Side-chain substitutions in an antibody Fv against a GYD domain-containing protein

The target was a GYD domain-containing protein with the sequence: MPAYITLINFTDQGARTIKGSPDRFEAFKTAAESKGVTVKSVHWTLGAYDLVLVTEGPEDALMTLSLQTASLGNVRTQTLRGFTVTEMRKLLAGLP

The starting antibody Fv was: VH: QITLKESGPTLVKPTQTLTLTCTVSGFSIRGLGVHWIRQPPGKALEWLGVIFKTGTKRYNAAFMSRLTITKDNSKNQVVLTMNNMDPVDTATYYCARDLFLQPLIAYWGQGTLVTVSS VL: DIQMTQSPSSLSASVGDRVTITCKASQDIAQLVAWYQQKPGKAPKLLIYDANKRQTGVPDRFSGSGYGTDFTFTISSLQPEDIATYFCQQNLLYPRTFGQGTKLEIK

In silico complex, binder last:
Amino acid sequence: MPAYITLINFTDQGARTIKGSPDRFEAFKTAAESKGVTVKSVHWTLGAYDLVLVTEGPEDALMTLSLQTASLGNVRTQTLRGFTVTEMRKLLAGLP
Amino acid sequence: QITLKESGPTLVKPTQTLTLTCTVSGFSIRGLGVHWIRQPPGKALEWLGVIFKTGTKRYNAAFMSRLTITKDNSKNQVVLTMNNMDPVDTATYYCARDLFLQPLIAYWGQGTLVTVSS
Amino acid sequence: DIQMTQSPSSLSASVGDRVTITCKASQDIAQLVAWYQQKPGKAPKLLIYDANKRQTGVPDRFSGSGYGTDFTFTISSLQPEDIATYFCQQNLLYPRTFGQGTKLEIK
Repeated sequence: MPAYITLINFTDQGARTIKGSPDRFEAFKTAAESKGVTVKSVHWTLGAYDLVLVTEGPEDALMTLSLQTASLGNVRTQTLRGFTVTEMRKLLAGLP
Repeated sequence: QITLKESGPTLVKPTQTLTLTCTVSGFSIRGLGVHWIRQPPGKALEWLGVIFKTGTKRYNAAFMSRLTITKDNSKNQVVLTMNNMDPVDTATYYCARDLFLQPLIAYWGQGTLVTVSS
Repeated sequence: DIQMTQSPSSLSASVGDRVTITCKASQDIAQLVAWYQQKPGKAPKLLIYDANKRQTGVPDRFSGSGYGTDFTFTISSLQPEDIATYFCQQNLLYPRTFGQGTKLEIK
């Protein structure tokens, strides 16, 4: 299953309603799992980002969830496709 | 179309335990929170709690000591258990569910009146 | 808990009238208010969420506005089928809390 690391900043709306952020995450987690996307970890963070999310699942399901989440207006995201050590060893084995 | 239907006893004696079942019909309920809300006659709605298909639960602190919400995903059922019923607990009890991806109560069952009296 | 104070508690109006109901939250909830219609003997129906967004299938005569603590629900031209109790609900925190309702009657 492909892994994704999502770096998240709150919009002005998301920040104004910050007290609801954990409940918004629960709604996301519930919806994601119903679409085959597993939430591996979530952390509200200090520094350049407000929230970091690690997921695994089908790319099309993740993309659809990301678009639906963005349309709610609370977050802006940057998503990184992550590779595990095992996946990297397999890819590296294919190099000359 | 998604529907919710509450079932269970309509009369309960004081001190007894109330058990209500919410049966959810329609497609894909796995991504949704299911809530229990009650309305005493002539009074405001009171939110009791929510359960998500992930198993996460939130309860209203005012009822937490005697309230349990459980789920059976295989039957698409959510069960409310409320101990030590009192005549003040007489109300119409509703189950309801969120919109997809939003913690927003959107669709309600028809409700069931539960009377608590001797 | 966030208290929602709704006014008026009851209202009588004629078909075609503009009807306004207000709701005040005990703390800043930004746009996170929903409005429900409950017809006699029926389950509540969601009309408005996020202060001003209509749920699918809700007629254009229903609208809402507000931000922060003060919210307004409006029926632009009252119809006979709009006899109901209307109530607000804050959607920021659990427990979800509701206004006490406004009973709307047609003269």

All structures and binding outcomes described here were computed predictions, not measurements. Residues are numbered sequentially along each chain; antibody residues are marked VH or VL, and all others belong to the target.

The site was a helical surface. CDR-H2 met the target's acidic Asp23 and Glu26, while CDR-H3 lay against a largely nonpolar patch that included Ala27, Phe28, Ala31, Leu65 and Leu72. VL covered Gln13, Arg16, Thr17 and Lys19 and also reached Asp23. The starting Fv served as the first working design.

1. The first mutant carried VH T54W in CDR-H2, replacing a threonine that hydrogen-bonded to the target's Glu26. For this mutant, predicted affinity declined sharply. It could not be placed reliably on the target. Tryptophan removed the bonding hydroxyl and probably brought more bulk than the position could hold.

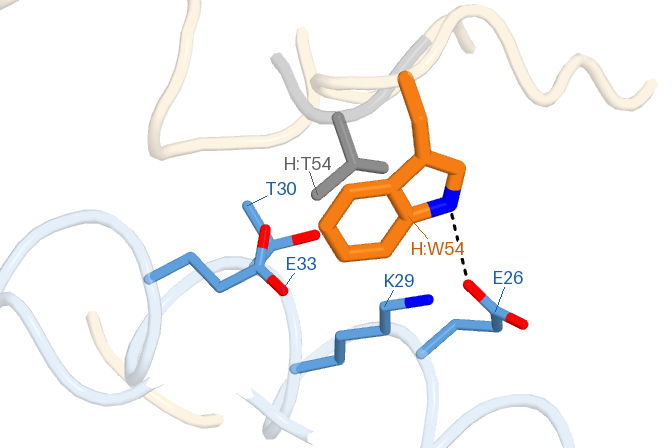
VH T54W, with the old side chain in gray, the new one in orange, and target Glu26, Lys29, Thr30 and Glu33 in blue. Only one of the repeated predictions is pictured each time, with dashes for its possible hydrogen bonds; the description keeps to bonds found in a majority of the models.

2. VH G31A was combined with VH L101I. The CDR-H1 glycine had grazed target Thr30, Ala31 and Ser34, and the CDR-H3 leucine had rested against Phe28, Ala31, Gln68 and Leu72. The pair was predicted to hinder binding severely, and no dependable complex emerged. Either the added methyl group or isoleucine's branching near the backbone could have spoiled a close fit.

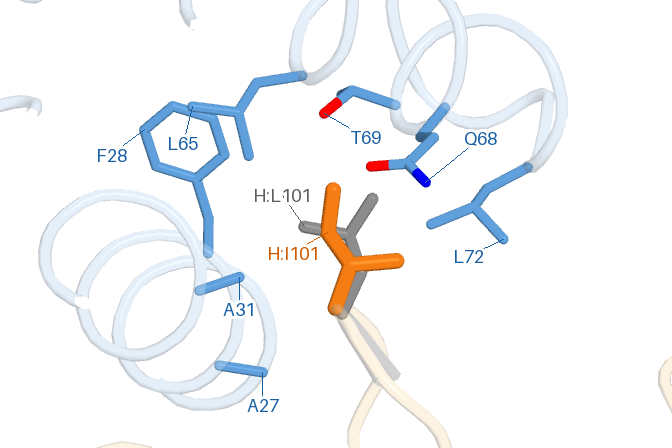
VH L101I among target residues including Phe28, Ala31, Gln68 and Leu72.

3. VH G31F changed only the glycine beside target Thr30, Ala31 and Ser34. Modelled binding was far worse than that of the working design, with no well-defined binding position. Like the alanine-containing mutant, this suggested that the loop had little room there or needed glycine's backbone freedom.

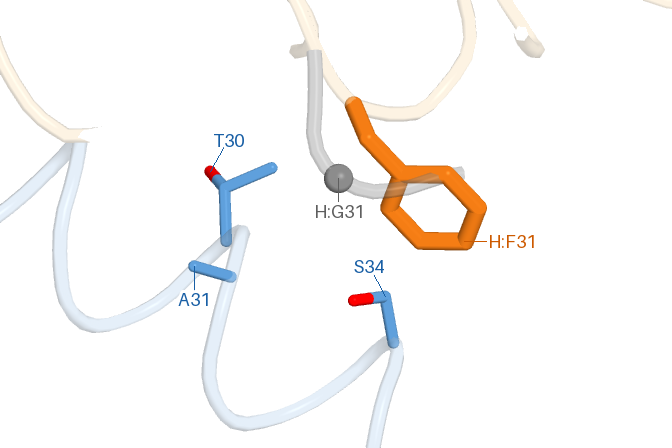
VH G31F beside target Thr30, Ala31 and Ser34.

4. VH F52Y and VH T54G altered neighbors of target Glu26: the phenylalanine had leaned on it, and the threonine had hydrogen-bonded to it. The computed verdict was beneficial, and this mutant became the working design. VH Tyr52 stayed against Glu26, VH Gly54 made no lasting contact, and VH Pro103 now reached Asp23. The threonine's hydrogen bond thus appeared dispensable, although neither substitution could be credited separately.

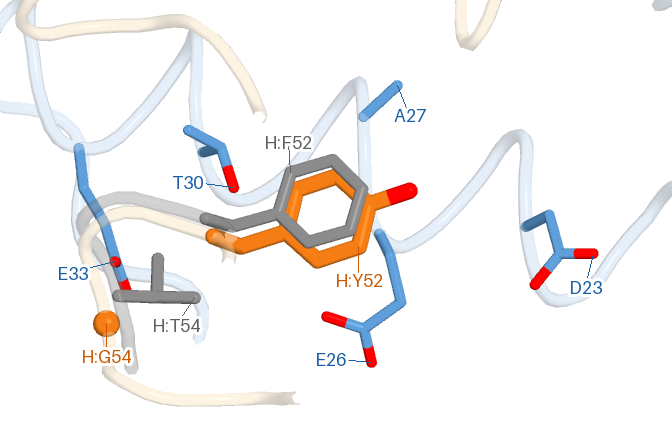
VH F52Y and VH T54G with target Asp23, Glu26, Ala27, Thr30 and Glu33.

5. VH L32Y replaced a CDR-H1 leucine that only brushed target Thr30. With this substitution the predicted interaction was reinforced, and it was carried forward. The tyrosine touched Thr30 just as lightly, so target contacts did not explain the gain.

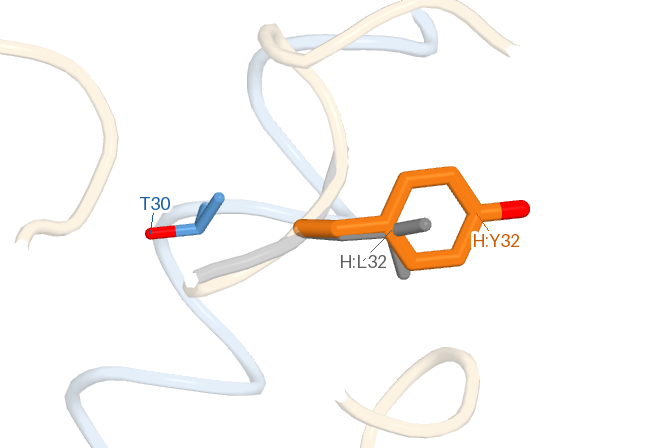
VH L32Y near target Thr30.

6. VH Y52F removed the hydroxyl from the ring lying against target Glu26, while VL L32Y replaced a CDR-L1 leucine in contact with Thr17. Predicted affinity fell steeply, and the Fv had no trustworthy placement on the target. The larger VL side chain may have crowded Thr17, but the missing VH hydroxyl could also have mattered.

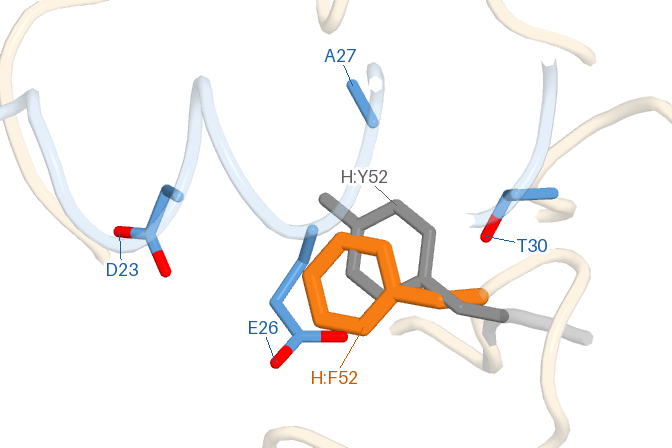
VH Y52F, overlaid on the working design's pose, with target Asp23, Glu26, Ala27 and Thr30.

7. VH Y52R exchanged the tyrosine against target Glu26 for arginine. For this Fv, the substitution was predicted to hinder binding. The arginine touched Glu26 and Ala27 without forming a salt bridge, and neighboring VH Lys53 lost both its backbone hydrogen bond to Thr30 and its packing against Thr30 and Glu33. An aromatic ring apparently seated this loop better than a flexible cation, even beside an acidic residue.

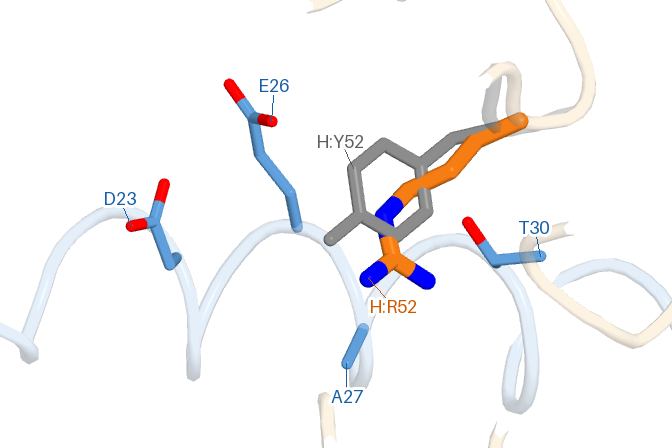
VH Y52R with target Asp23, Glu26, Ala27 and Thr30.

8. VH L101R was paired with VL L32I. The VH leucine had nestled against target Phe28, Ala31, Leu65 and Gln68, and the VL leucine against Thr17. Computed binding was much poorer than that of the working design, and no credible bound arrangement was found. Burying a charge in a mostly nonpolar patch was a likely cause, although the VL substitution may have contributed.

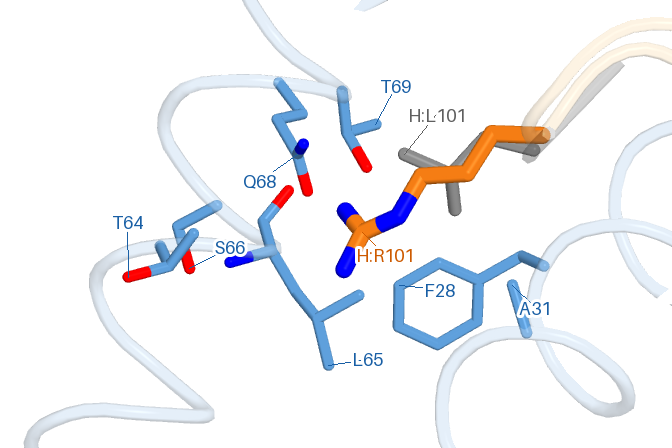
VH L101R, overlaid on the working design's pose, with target residues including Phe28, Ala31, Leu65 and Gln68.

9. VL Q31W replaced a CDR-L1 glutamine that lay against target Gln13. The prediction was strongly detrimental. Tryptophan kept that contact and added Arg16 and Thr17, so touching more of the target did not ensure a better fit. The contacts showed no clear cause, though the large, rigid ring may have been hard to accommodate.

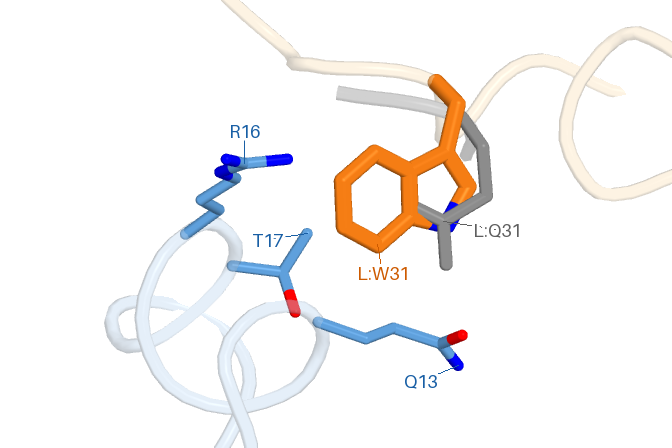
VL Q31W beside target Gln13, Arg16 and Thr17.

10. VH K53G removed a CDR-H2 side chain from a residue that touched target Thr30 and Glu33 and hydrogen-bonded to Thr30 through the backbone. The modelled interaction was greatly reinforced, and the mutant became the working design. Glycine kept the backbone bond, VH Tyr52 gained a hydrogen bond to Asp23, and VH Leu101 traded contact with Leu65 for Leu72. Shedding the long side chain probably let both loops settle more favorably against the helices.

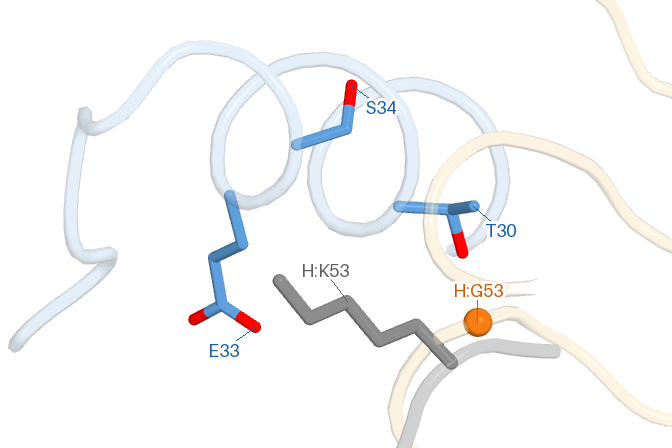
VH K53G with target Thr30, Glu33 and Ser34.

11. VH L101G and VL Y94N were made together. The leucine had contacted target Phe28, Ala31, Gln68, Thr69 and Leu72, and the CDR-L3 tyrosine had rested on Asp23. For this mutant, expected affinity declined. Glycine only skimmed the nonpolar patch, while VL Asn94 hydrogen-bonded to Asp23 and VH Phe100 gained a backbone hydrogen bond to Gln68. The new polar bonds seemingly could not repay the lost packing.

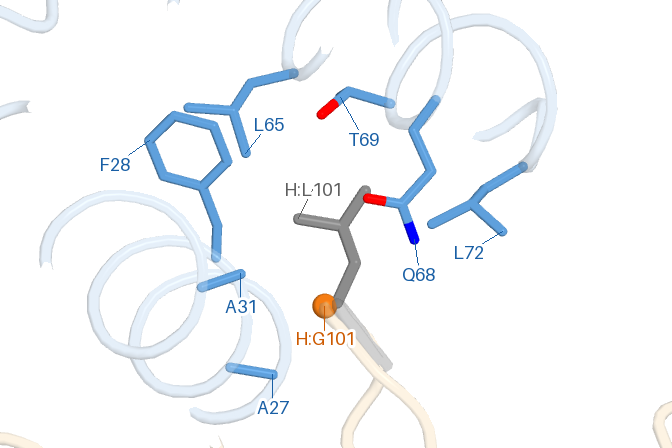
VH L101G among target residues including Phe28, Ala31, Gln68 and Leu72.

12. VL Q31L put leucine in place of the glutamine touching target Gln13. The substitution was predicted to be binding-neutral and was not retained. Leucine made the same contact, suggesting that a side chain of similar size could serve without the amide group.

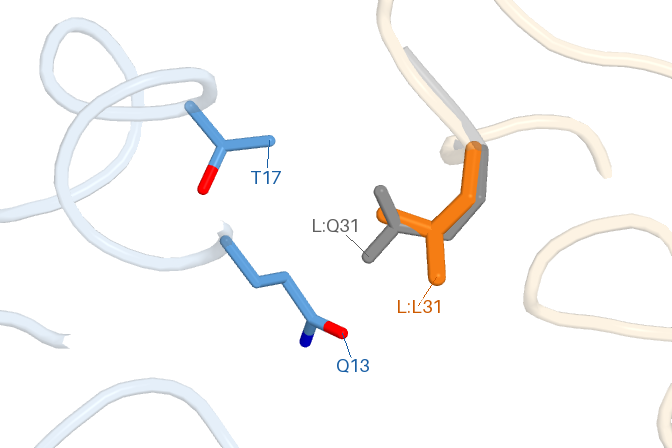
VL Q31L beside target Gln13 and Thr17.

13. VL Q31I and VL Y94L replaced residues lying against target Gln13 and Asp23, respectively. Predicted binding was worse than that of the working design. Isoleucine scarcely reached Gln13, leucine stayed on Asp23, and framework residue VL Tyr67 gained a hydrogen bond to Arg16. The cost may have come from the looser Gln13 contact or from setting a purely nonpolar side chain against a carboxylate.

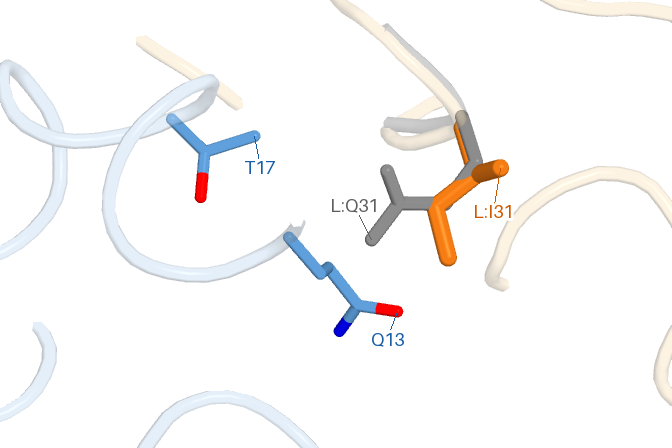
VL Q31I beside target Gln13 and Thr17.

14. VH F100P accompanied VL Q31Y. The CDR-H3 phenylalanine had covered target Ala31, Lys35 and Leu65, and the glutamine had met Gln13. The computed effect was detrimental. Tyrosine hydrogen-bonded to Gln13 and Asn74 and lay against Gln13 and Thr17, but proline held no steady contact, and VH Leu101 lost Leu72. Reduced CDR-H3 packing was a plausible cause, though the tyrosine's own effect was not isolated.

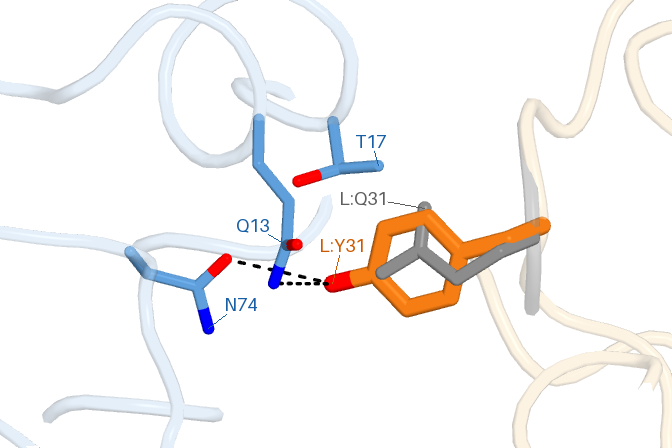
VL Q31Y with target Gln13, Thr17 and Asn74.

15. VH P103K replaced a CDR-H3 proline seated against target Asp23, Arg24 and Ala27. The predicted interaction was badly undermined. Lysine touched Gly20, Asp23 and Arg24, and VL Gln31 gained a hydrogen bond to Gln13, but the bonds from VH Tyr52 to Asp23 and VH Gly53 to Thr30 disappeared. Exchanging a compact ring for a long cation near Arg24 probably disturbed the seating of CDR-H2 as well.

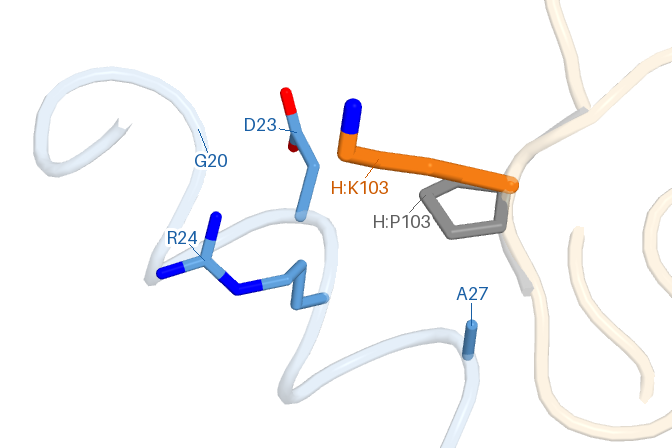
VH P103K with target Gly20, Asp23, Arg24 and Ala27.

16. VH G53E added a side chain to the glycine that shared a backbone hydrogen bond with target Thr30. Predicted affinity declined. Glutamate kept that bond and pressed against Thr30, but VH Tyr52 lost its bond to Asp23 and VH Leu101 lost Leu72. Both contacts had also been absent with lysine here, which implicated side-chain bulk or backbone freedom more than the sign of the charge.

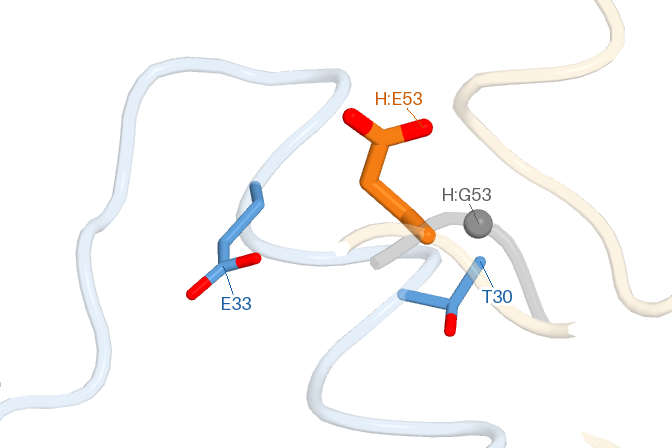
VH G53E beside target Thr30 and Glu33.

The best design carried VH L32Y, F52Y, K53G and T54G, with VL unchanged, and was predicted to bind far better than the starting Fv. Its sequence was: VH: QITLKESGPTLVKPTQTLTLTCTVSGFSIRGYGVHWIRQPPGKALEWLGVIYGGGTKRYNAAFMSRLTITKDNSKNQVVLTMNNMDPVDTATYYCARDLFLQPLIAYWGQGTLVTVSS VL: DIQMTQSPSSLSASVGDRVTITCKASQDIAQLVAWYQQKPGKAPKLLIYDANKRQTGVPDRFSGSGYGTDFTFTISSLQPEDIATYFCQQNLLYPRTFGQGTKLEIK

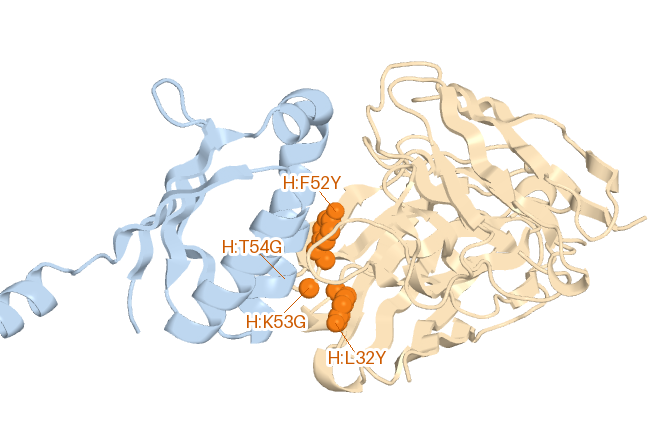
The final complex, with the target in pale blue, the Fv in pale orange, and side chains that differ from the start as orange spheres.

Overall, the predictions favored a hydrophobic CDR-H3, with VH Phe100 and Leu101 on the target's nonpolar patch and compact VH Pro103 against Asp23, Arg24 and Ala27. In CDR-H2 they favored an aromatic VH Tyr52 followed by two glycines, with VH Thr56 hydrogen-bonding to target Glu26 and VH Arg58 forming a salt bridge with Asp23. In CDR-H1, VH Gly31 and Tyr32 were preferred despite minimal contact.

Along the rest of the site, VL Asp28 paired with target Arg16, VL Leu32 and Leu92 covered target Thr17, and VL Tyr94 lay on target Asp23, while a medium-sized glutamine or leucine suited VL position 31. The predictions disfavored large rings at VH positions 31 and 54, tryptophan at VL position 31, and long charged side chains at VH positions 52, 53 and 103. On the evidence of paired substitutions only, they also argued against replacing VH Phe100 or Leu101, even when new hydrogen bonds formed elsewhere.